# Shaping a minibinder for a zinc ribbon protein

The target is a C4-type zinc ribbon domain-containing protein from an Acidobacteriota bacterium, possibly just one domain of it.

Target sequence: MNTQLEKILMLQDLDLMIHDMGDNDIADQEKKLGFAMNQLDALQTAREDLATEIDGELIQRYDKLSGRYKRVVVPVKNNVCLACFLKQPTQYSTGQMETVRTCESCSRILYLL

The site is mostly helical, with hydrophobic residues lying among acidic ones and loops at its edge. The binder, a three-helix miniprotein of 66 residues, meets it with helices 2 and 3.

Starting binder: QDEEIERLKRLAENEPDPDRKYLLFRKLLKKFVEKISKAAGGSPASEREFAERIRSFLRELRRNYF

Folding the sequences together gives this model.
Amino acid sequence: MNTQLEKILMLQDLDLMIHDMGDNDIADQEKKLGFAMNQLDALQTAREDLATEIDGELIQRYDKLSGRYKRVVVPVKNNVCLACFLKQPTQYSTGQMETVRTCESCSRILYLL
Amino acid sequence: QDEEIERLKRLAENEPDPDRKYLLFRKLLKKFVEKISKAAGGSPASEREFAERIRSFLRELRRNYF
Repeated sequence: MNTQLEKILMLQDLDLMIHDMGDNDIADQEKKLGFAMNQLDALQTAREDLATEIDGELIQRYDKLSGRYKRVVVPVKNNVCLACFLKQPTQYSTGQMETVRTCESCSRILYLL
Repeated sequence: QDEEIERLKRLAENEPDPDRKYLLFRKLLKKFVEKISKAAGGSPASEREFAERIRSFLRELRRNYF
């Protein structure tokens, strides 16, 4: 897997976890929120450190799409985007690992399974 | 503790459905964060060290199981 692609995948993993922890604390107010905020601080630090290692253009695309989709970096299998289920016009194969590709239909960032 | 994480790794490795596989991935990350928080007596030695352990675990998951 392309190193930039691996990093943006990990960034998404952190963002989804950060979001999940925020939701879990809504019903269990003050005390659990304080404990969860310590964990959130560490997750956010990991996210920010990782973001410094990702190309600015790739981060910018991710940020733009994250306002529209919960999952921005999604798998492609048999040349089909597994987020929108549309076939890509250009064949996406393991031999094409050097560039980051996006779905022609939904613009999401693609990675090979 | 570690048994549950290893069990979830095996389930994720063998899960053919990408959506279910992703849910297992998120559960794994949550369990790991909980484990290292409890093992450190409620907080890690430093926020930076905790962040580095999380990134290392994520890299392991993505390279070996996902």

All structures and binding effects here are computed rather than measured, and could be mistaken. Each candidate changes the incumbent, the best binder so far, and is compared with it.

## 1. What does E47L+R55K+R62E do?

It brings a large predicted loss. In the incumbent's helix 3, Glu47 hydrogen-bonds to target Thr45, while Arg55 and Arg62 form salt bridges with target Glu53 and Asp13. The candidate cannot be placed reliably. An acid facing Asp13 is a plausible cause, but the changes are not tested separately.

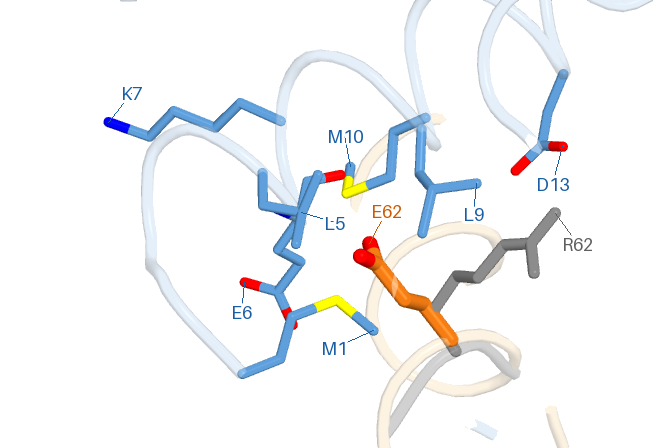
R62E near target Leu9, Met10 and Asp13, laid onto the incumbent's pose, with the old side chain gray, the new one orange and target residues blue. In every panel, a dashed line is a polar contact in that particular model; the text goes by what most predictions agree on, which may be fewer bonds.

## 2. How does R63Y fare?

It ranks worse. Binder Arg63, near the end of helix 3, lies against target Glu6 and pairs with its charge. Tyrosine cannot make that salt bridge, which may be why the binder's placement becomes uncertain.

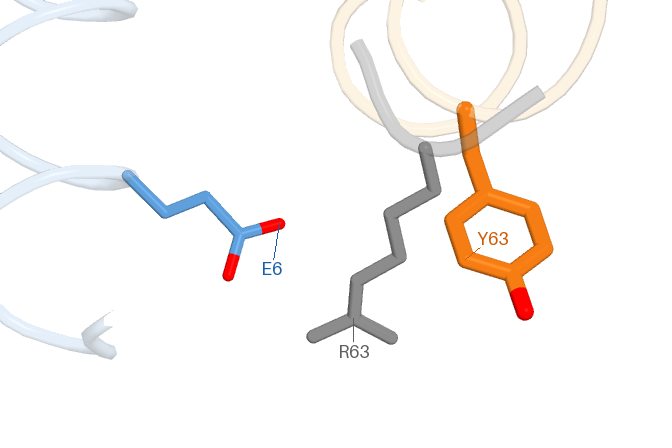
R63Y beside target Glu6.

## 3. What happens with E47Q?

The change is predicted to be harmless, with no gain to displace the incumbent. Binder Glu47 touches target Asp41, Ala42 and Thr45, sitting close to the like charge of Asp41. Glutamine removes that charge and still touches Asp41, but gives up Ala42 and the Thr45 hydrogen bond. The effects may cancel.

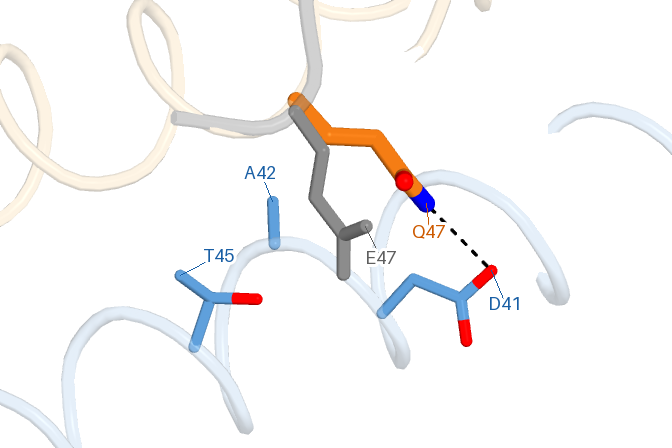
E47Q with target Asp41, Ala42 and Thr45.

## 4. Where does P18T+R26G+R62E land?

It ranks far worse, and no dependable pose emerges. Binder Pro18 only grazes the target, but Arg26 and Arg62 form salt bridges with target Asp20 and Asp13. Glycine may also loosen helix 2. R62E now appears in two large losses, though never alone.

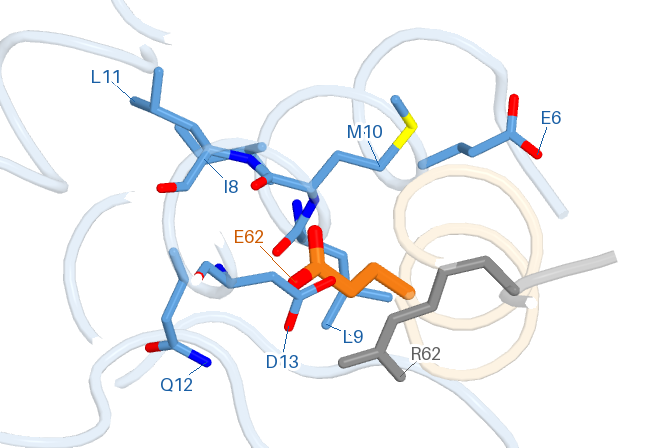
R62E near target Leu9, Met10 and Asp13, laid onto the incumbent's pose.

## 5. What about P18M?

Computed binding holds level, and the incumbent stays. At the start of helix 2, Pro18 brushes target Pro75 and Leu82. Methionine brushes Arg71 and Pro75 instead, so the longer hydrophobic chain seems to find nothing to fill.

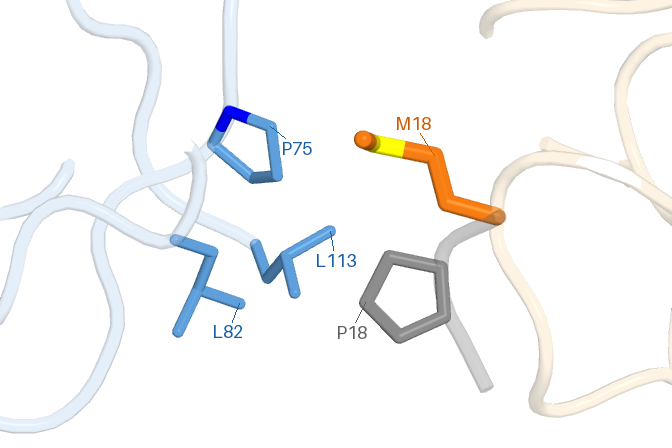
P18M near target Pro75, Leu82 and Leu113.

## 6. How does D19I+R48T+A51T compare?

Computed binding goes down sharply, and the pose is unresolved. The changes remove the salt bridges from binder Asp19 to target Arg71 and from binder Arg48 to target Asp49. They also put a branched side chain where small Ala51 fits against target Thr45 and Ala46. Lost charge pairing or crowding could be responsible.

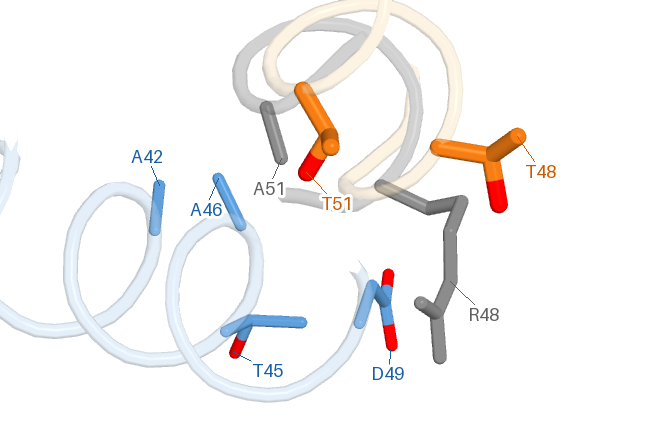
A51T and R48T with target Ala42, Thr45, Ala46 and Asp49.

## 7. What comes of P18K?

The result is a predicted loss. Lysine trades proline's light touch on target Pro75 and Leu82 for an equally light one on Leu113. These contacts do not explain why it fares worse than methionine.

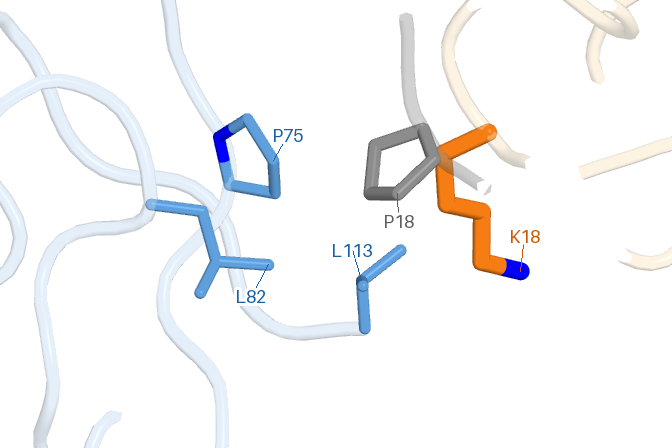
P18K near target Pro75, Leu82 and Leu113.

## 8. What is the effect of R63S?

It is predicted to be harmful. Serine hardly reaches target Glu6, which arginine holds through both packing and a salt bridge. A short, neutral side chain apparently supplies neither.

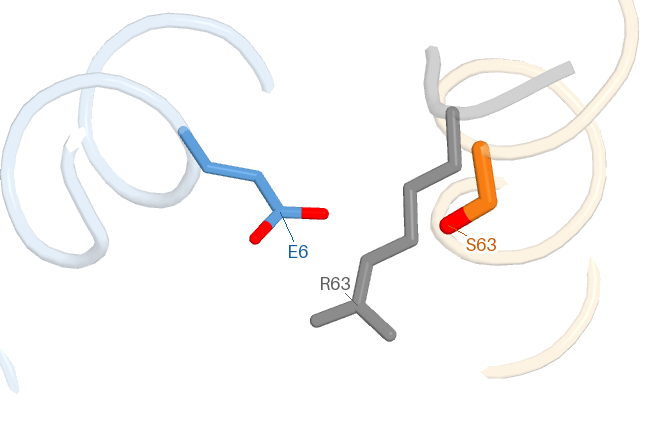
R63S beside target Glu6.

## 9. How does R63K rank?

It ranks worse. Lysine keeps the positive charge but makes no lasting contact with the target. Binder Ile54 picks up target Ala46, while Arg55 loses it and Arg59 loses target Met10. Charge alone seems insufficient: pairing with target Glu6 probably needs arginine's reach and broad guanidinium group.

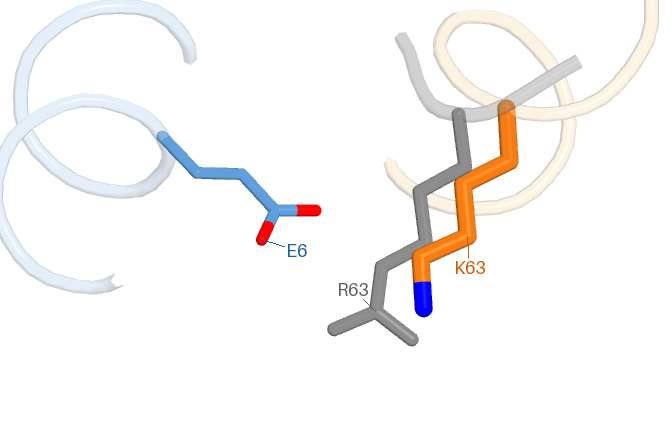
R63K beside target Glu6.

## 10. What does Y22H+R26Q+V33I do?

It brings a predicted gain and becomes the incumbent. All three changes are in helix 2. His22 keeps tyrosine's contact with target Arg71 but loses Leu16. Gln26 gives up the salt bridge to target Asp20 and only skims Leu16 and Met17, while binder Lys30 now pairs with Asp20.

Ile33, one carbon larger than valine, keeps target Gln39 and reaches Leu43. That extra hydrophobic contact may help, but the credit belongs to the set.

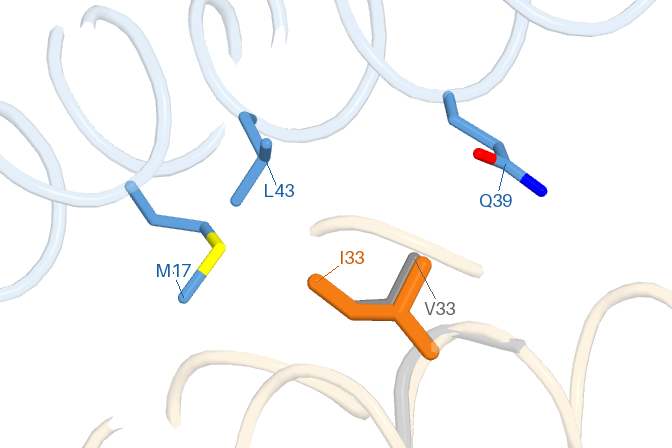
V33I with target Met17, Gln39 and Leu43.

## 11. What happens with R55W?

A large predicted loss follows, with no trustworthy pose. Binder Arg55 lies along target Ala46, Asp49 and Leu50 and ends in a salt bridge to Glu53. Tryptophan removes the charge, and its rigid double ring is probably too bulky for the space.

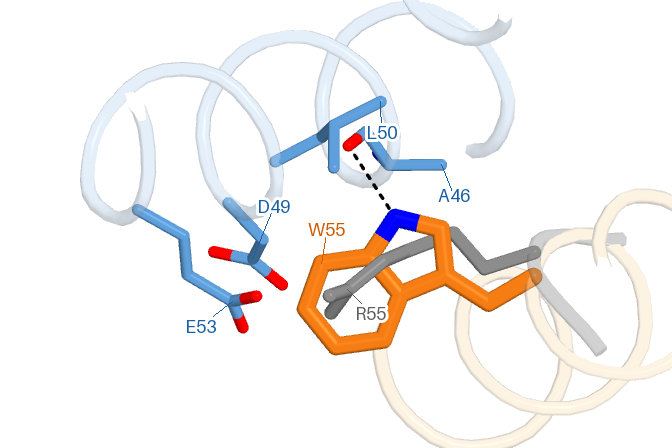
R55W with target Ala46, Asp49, Leu50 and Glu53.

## 12. How does H22Q+K30G+R55H fare?

Computed binding goes down. Gln22 still meets target Arg71, but Gly30 loses lysine's salt bridge to Asp20 and most of its contact with Met17. His55 gives up target Glu53 while adding Met10 and a hydrogen bond to the Ala46 backbone.

Elsewhere, binder Glu47 slips off target Asp41 and Ala42, and Ile54 shifts from Leu43 to Ala46. The new contacts apparently fail to cover the losses, though no single change can be blamed.

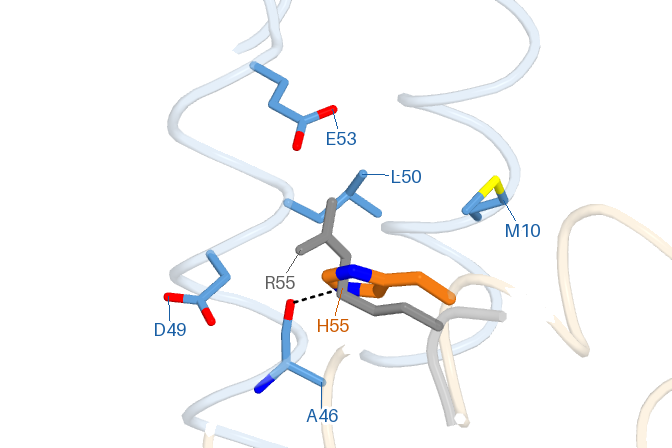
R55H with target Met10, Ala46, Asp49, Leu50 and Glu53.

## 13. What about E47A?

It is predicted to be harmful. Alanine scarcely reaches target Asp41, Ala42 and Thr45, and cannot hydrogen-bond through its side chain. Distant contacts fade too, including binder Ser37 with target Gln39 and binder Arg63 with target Glu6. Since glutamine is tolerated in candidate 3, side-chain length or polarity probably matters more here than charge.

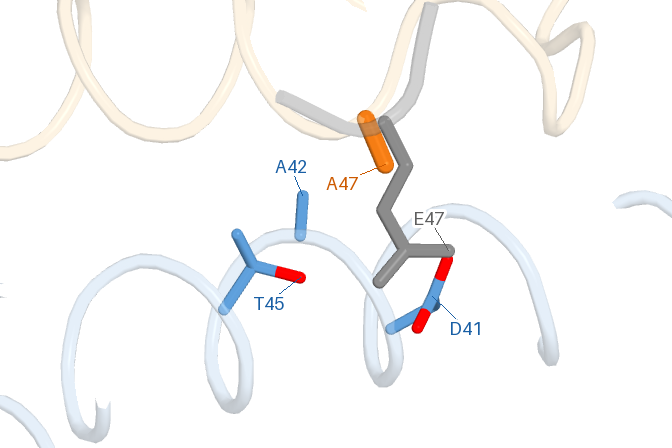
E47A with target Asp41, Ala42 and Thr45.

## 14. Where does E47L+R59L+R63E land?

It ranks far worse and has no reliable placement. Leu47 cannot keep the hydrogen bond to target Thr45, Leu59 replaces an arginine resting on target Met10, and Glu63 swaps attraction to target Glu6 for likely repulsion. The earlier losses at position 63 make that reversal a suspect, without isolating it.

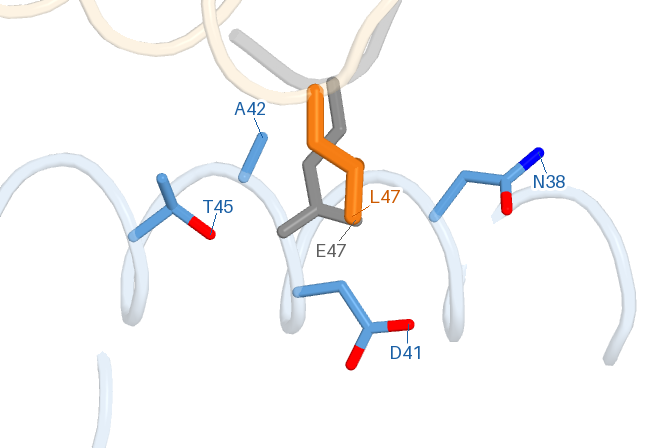
E47L with target Asn38, Asp41, Ala42 and Thr45.

## 15. What is the effect of R63W?

The outcome is a predicted loss. For all its size, tryptophan only grazes target Glu6, and a new contact between binder Gln26 and target Leu16 does not compensate. As with the other replacements, losing arginine's salt bridge is the likely reason.

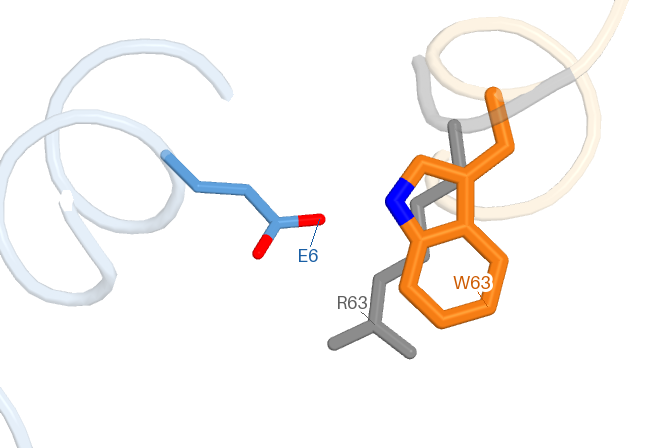
R63W beside target Glu6.

## 16. How does L29F compare?

Computed binding goes up by a large margin, making this the incumbent. In the middle of helix 2, Leu29 rests only on target Met17. Phenylalanine keeps Met17 and also reaches Asp13, Leu14 and Leu43, so its ring probably fills a largely hydrophobic space between two target helices.

Binder Ile54 gains target Ala42. The gain comes even though binder Ile33 loses target Leu43 and Ser37 loses its hydrogen bond to target Gln39.

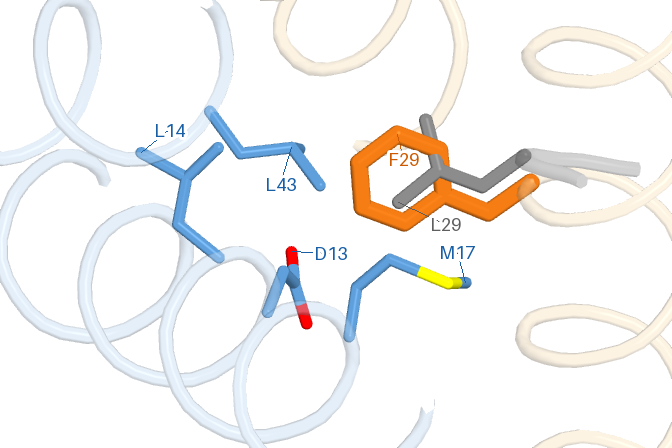
L29F with target Asp13, Leu14, Met17 and Leu43.

## 17. What comes of I33F+R62H+R63E?

It brings a large predicted loss. Phe33 keeps target Gln39 and adds Met21 and Leu43. His62 touches target Glu6, Leu9 and Met10, but has only a hydrogen bond to Asp13 where arginine has a salt bridge. Glu63 retains little contact with Glu6.

Other contacts shift both ways: binder Phe50 gains target Ala42, for example, while His22 loses target Arg71. Losing both arginines beside the target's acids may outweigh the added packing.

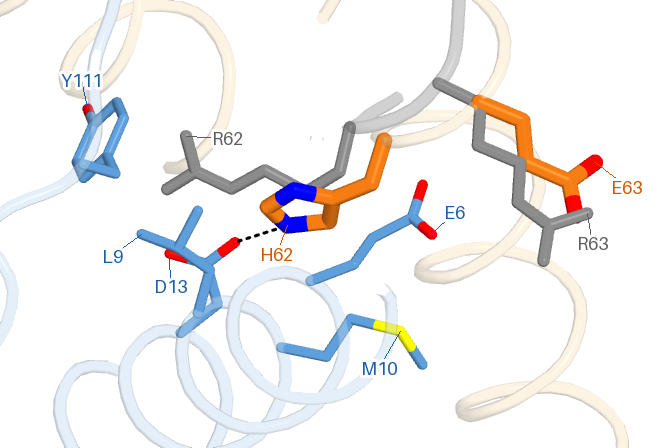
R62H and R63E with target Glu6, Leu9, Met10 and Asp13.

## 18. How does A40M+E47Q+R59L rank?

It ranks far worse. Binder position 40 stays clear of the target either way. Gln47 keeps target Asp41 and Ala42 but loses Thr45, and Leu59 keeps target Met10 and adds Glu6. The contacts do not account for so large a drop. E47Q alone is harmless on the starting binder, which points tentatively to the other changes or the combination.

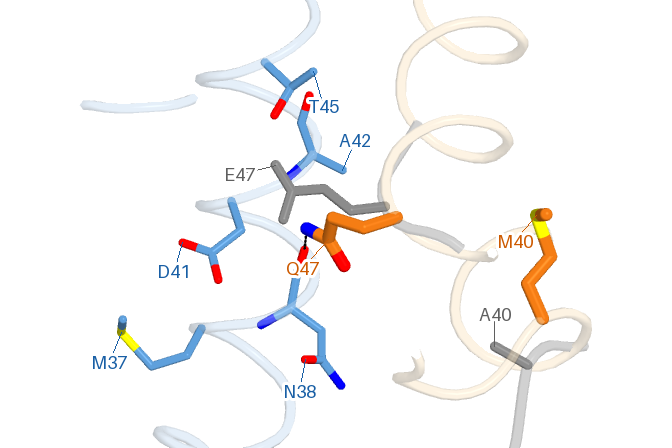
E47Q and A40M near target Met37, Asn38, Asp41, Ala42 and Thr45.

## 19. What does E3A+E47Q+R55I do?

Computed binding is about unchanged, so the incumbent stays. Position 3, in binder helix 1, makes no lasting target contact. Gln47 exchanges glutamate's contacts for a hydrogen bond to the backbone of target Ala42. Ile55 keeps target Ala46 but loses Leu50 and the Glu53 salt bridge, which suggests that this bridge is dispensable, at least in this combination.

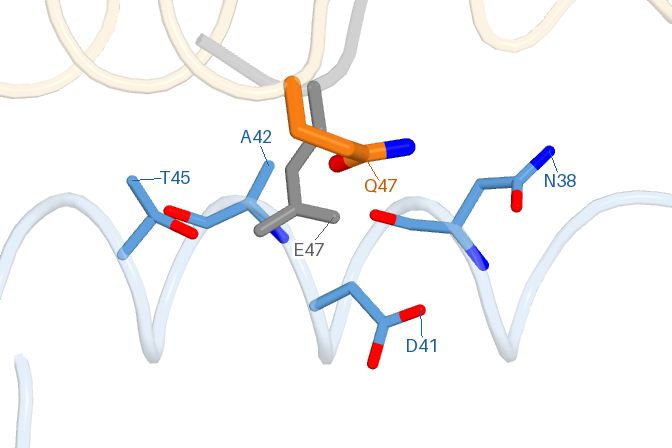
E47Q with target Asn38, Asp41, Ala42 and Thr45.

## What does this target want from a binder?

The best design is candidate 16, carrying Y22H+R26Q+V33I and L29F. It ranks far better than the start, and its interface is predicted with confidence.

Final binder: QDEEIERLKRLAENEPDPDRKHLLFQKLFKKFIEKISKAAGGSPASEREFAERIRSFLRELRRNYF

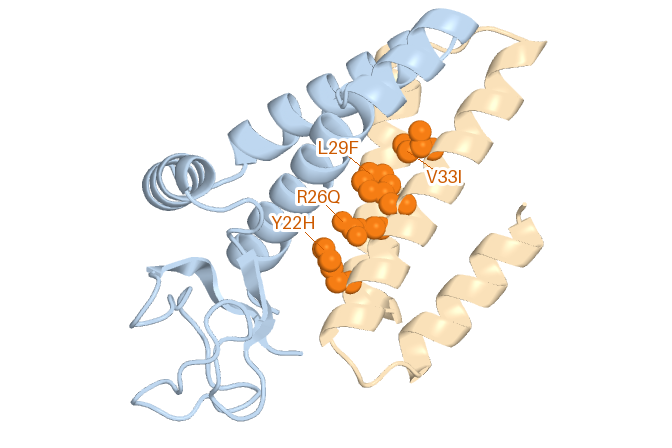
The final complex, with the target pale blue, the binder pale orange and side chains that differ from the start as orange spheres.

The predictions favor a hydrophobic center, above all a phenylalanine at binder position 29 against target Leu14, Met17 and Leu43. Around it, binder Phe25, Ile33, Ile54 and Leu58 add packing, and small Ala51 sits close against target Thr45 and Ala46.

They also favor positive side chains facing the target's acids. The evidence is firmest for binder Arg63 at target Glu6, where even lysine falls short. Binder Arg62 at Asp13, Arg48 at Asp49 and Lys30 at Asp20 look worth keeping, though each is changed only alongside others. Position 47 appears to suit a long polar residue, glutamate or glutamine, and position 55 accepts arginine or, in one combination, isoleucine.

The predictions weigh against tryptophan at binder position 55, alanine at 47 and lysine at 18. Less directly, they also discourage glycine within helix 2 and acids at 62 or 63.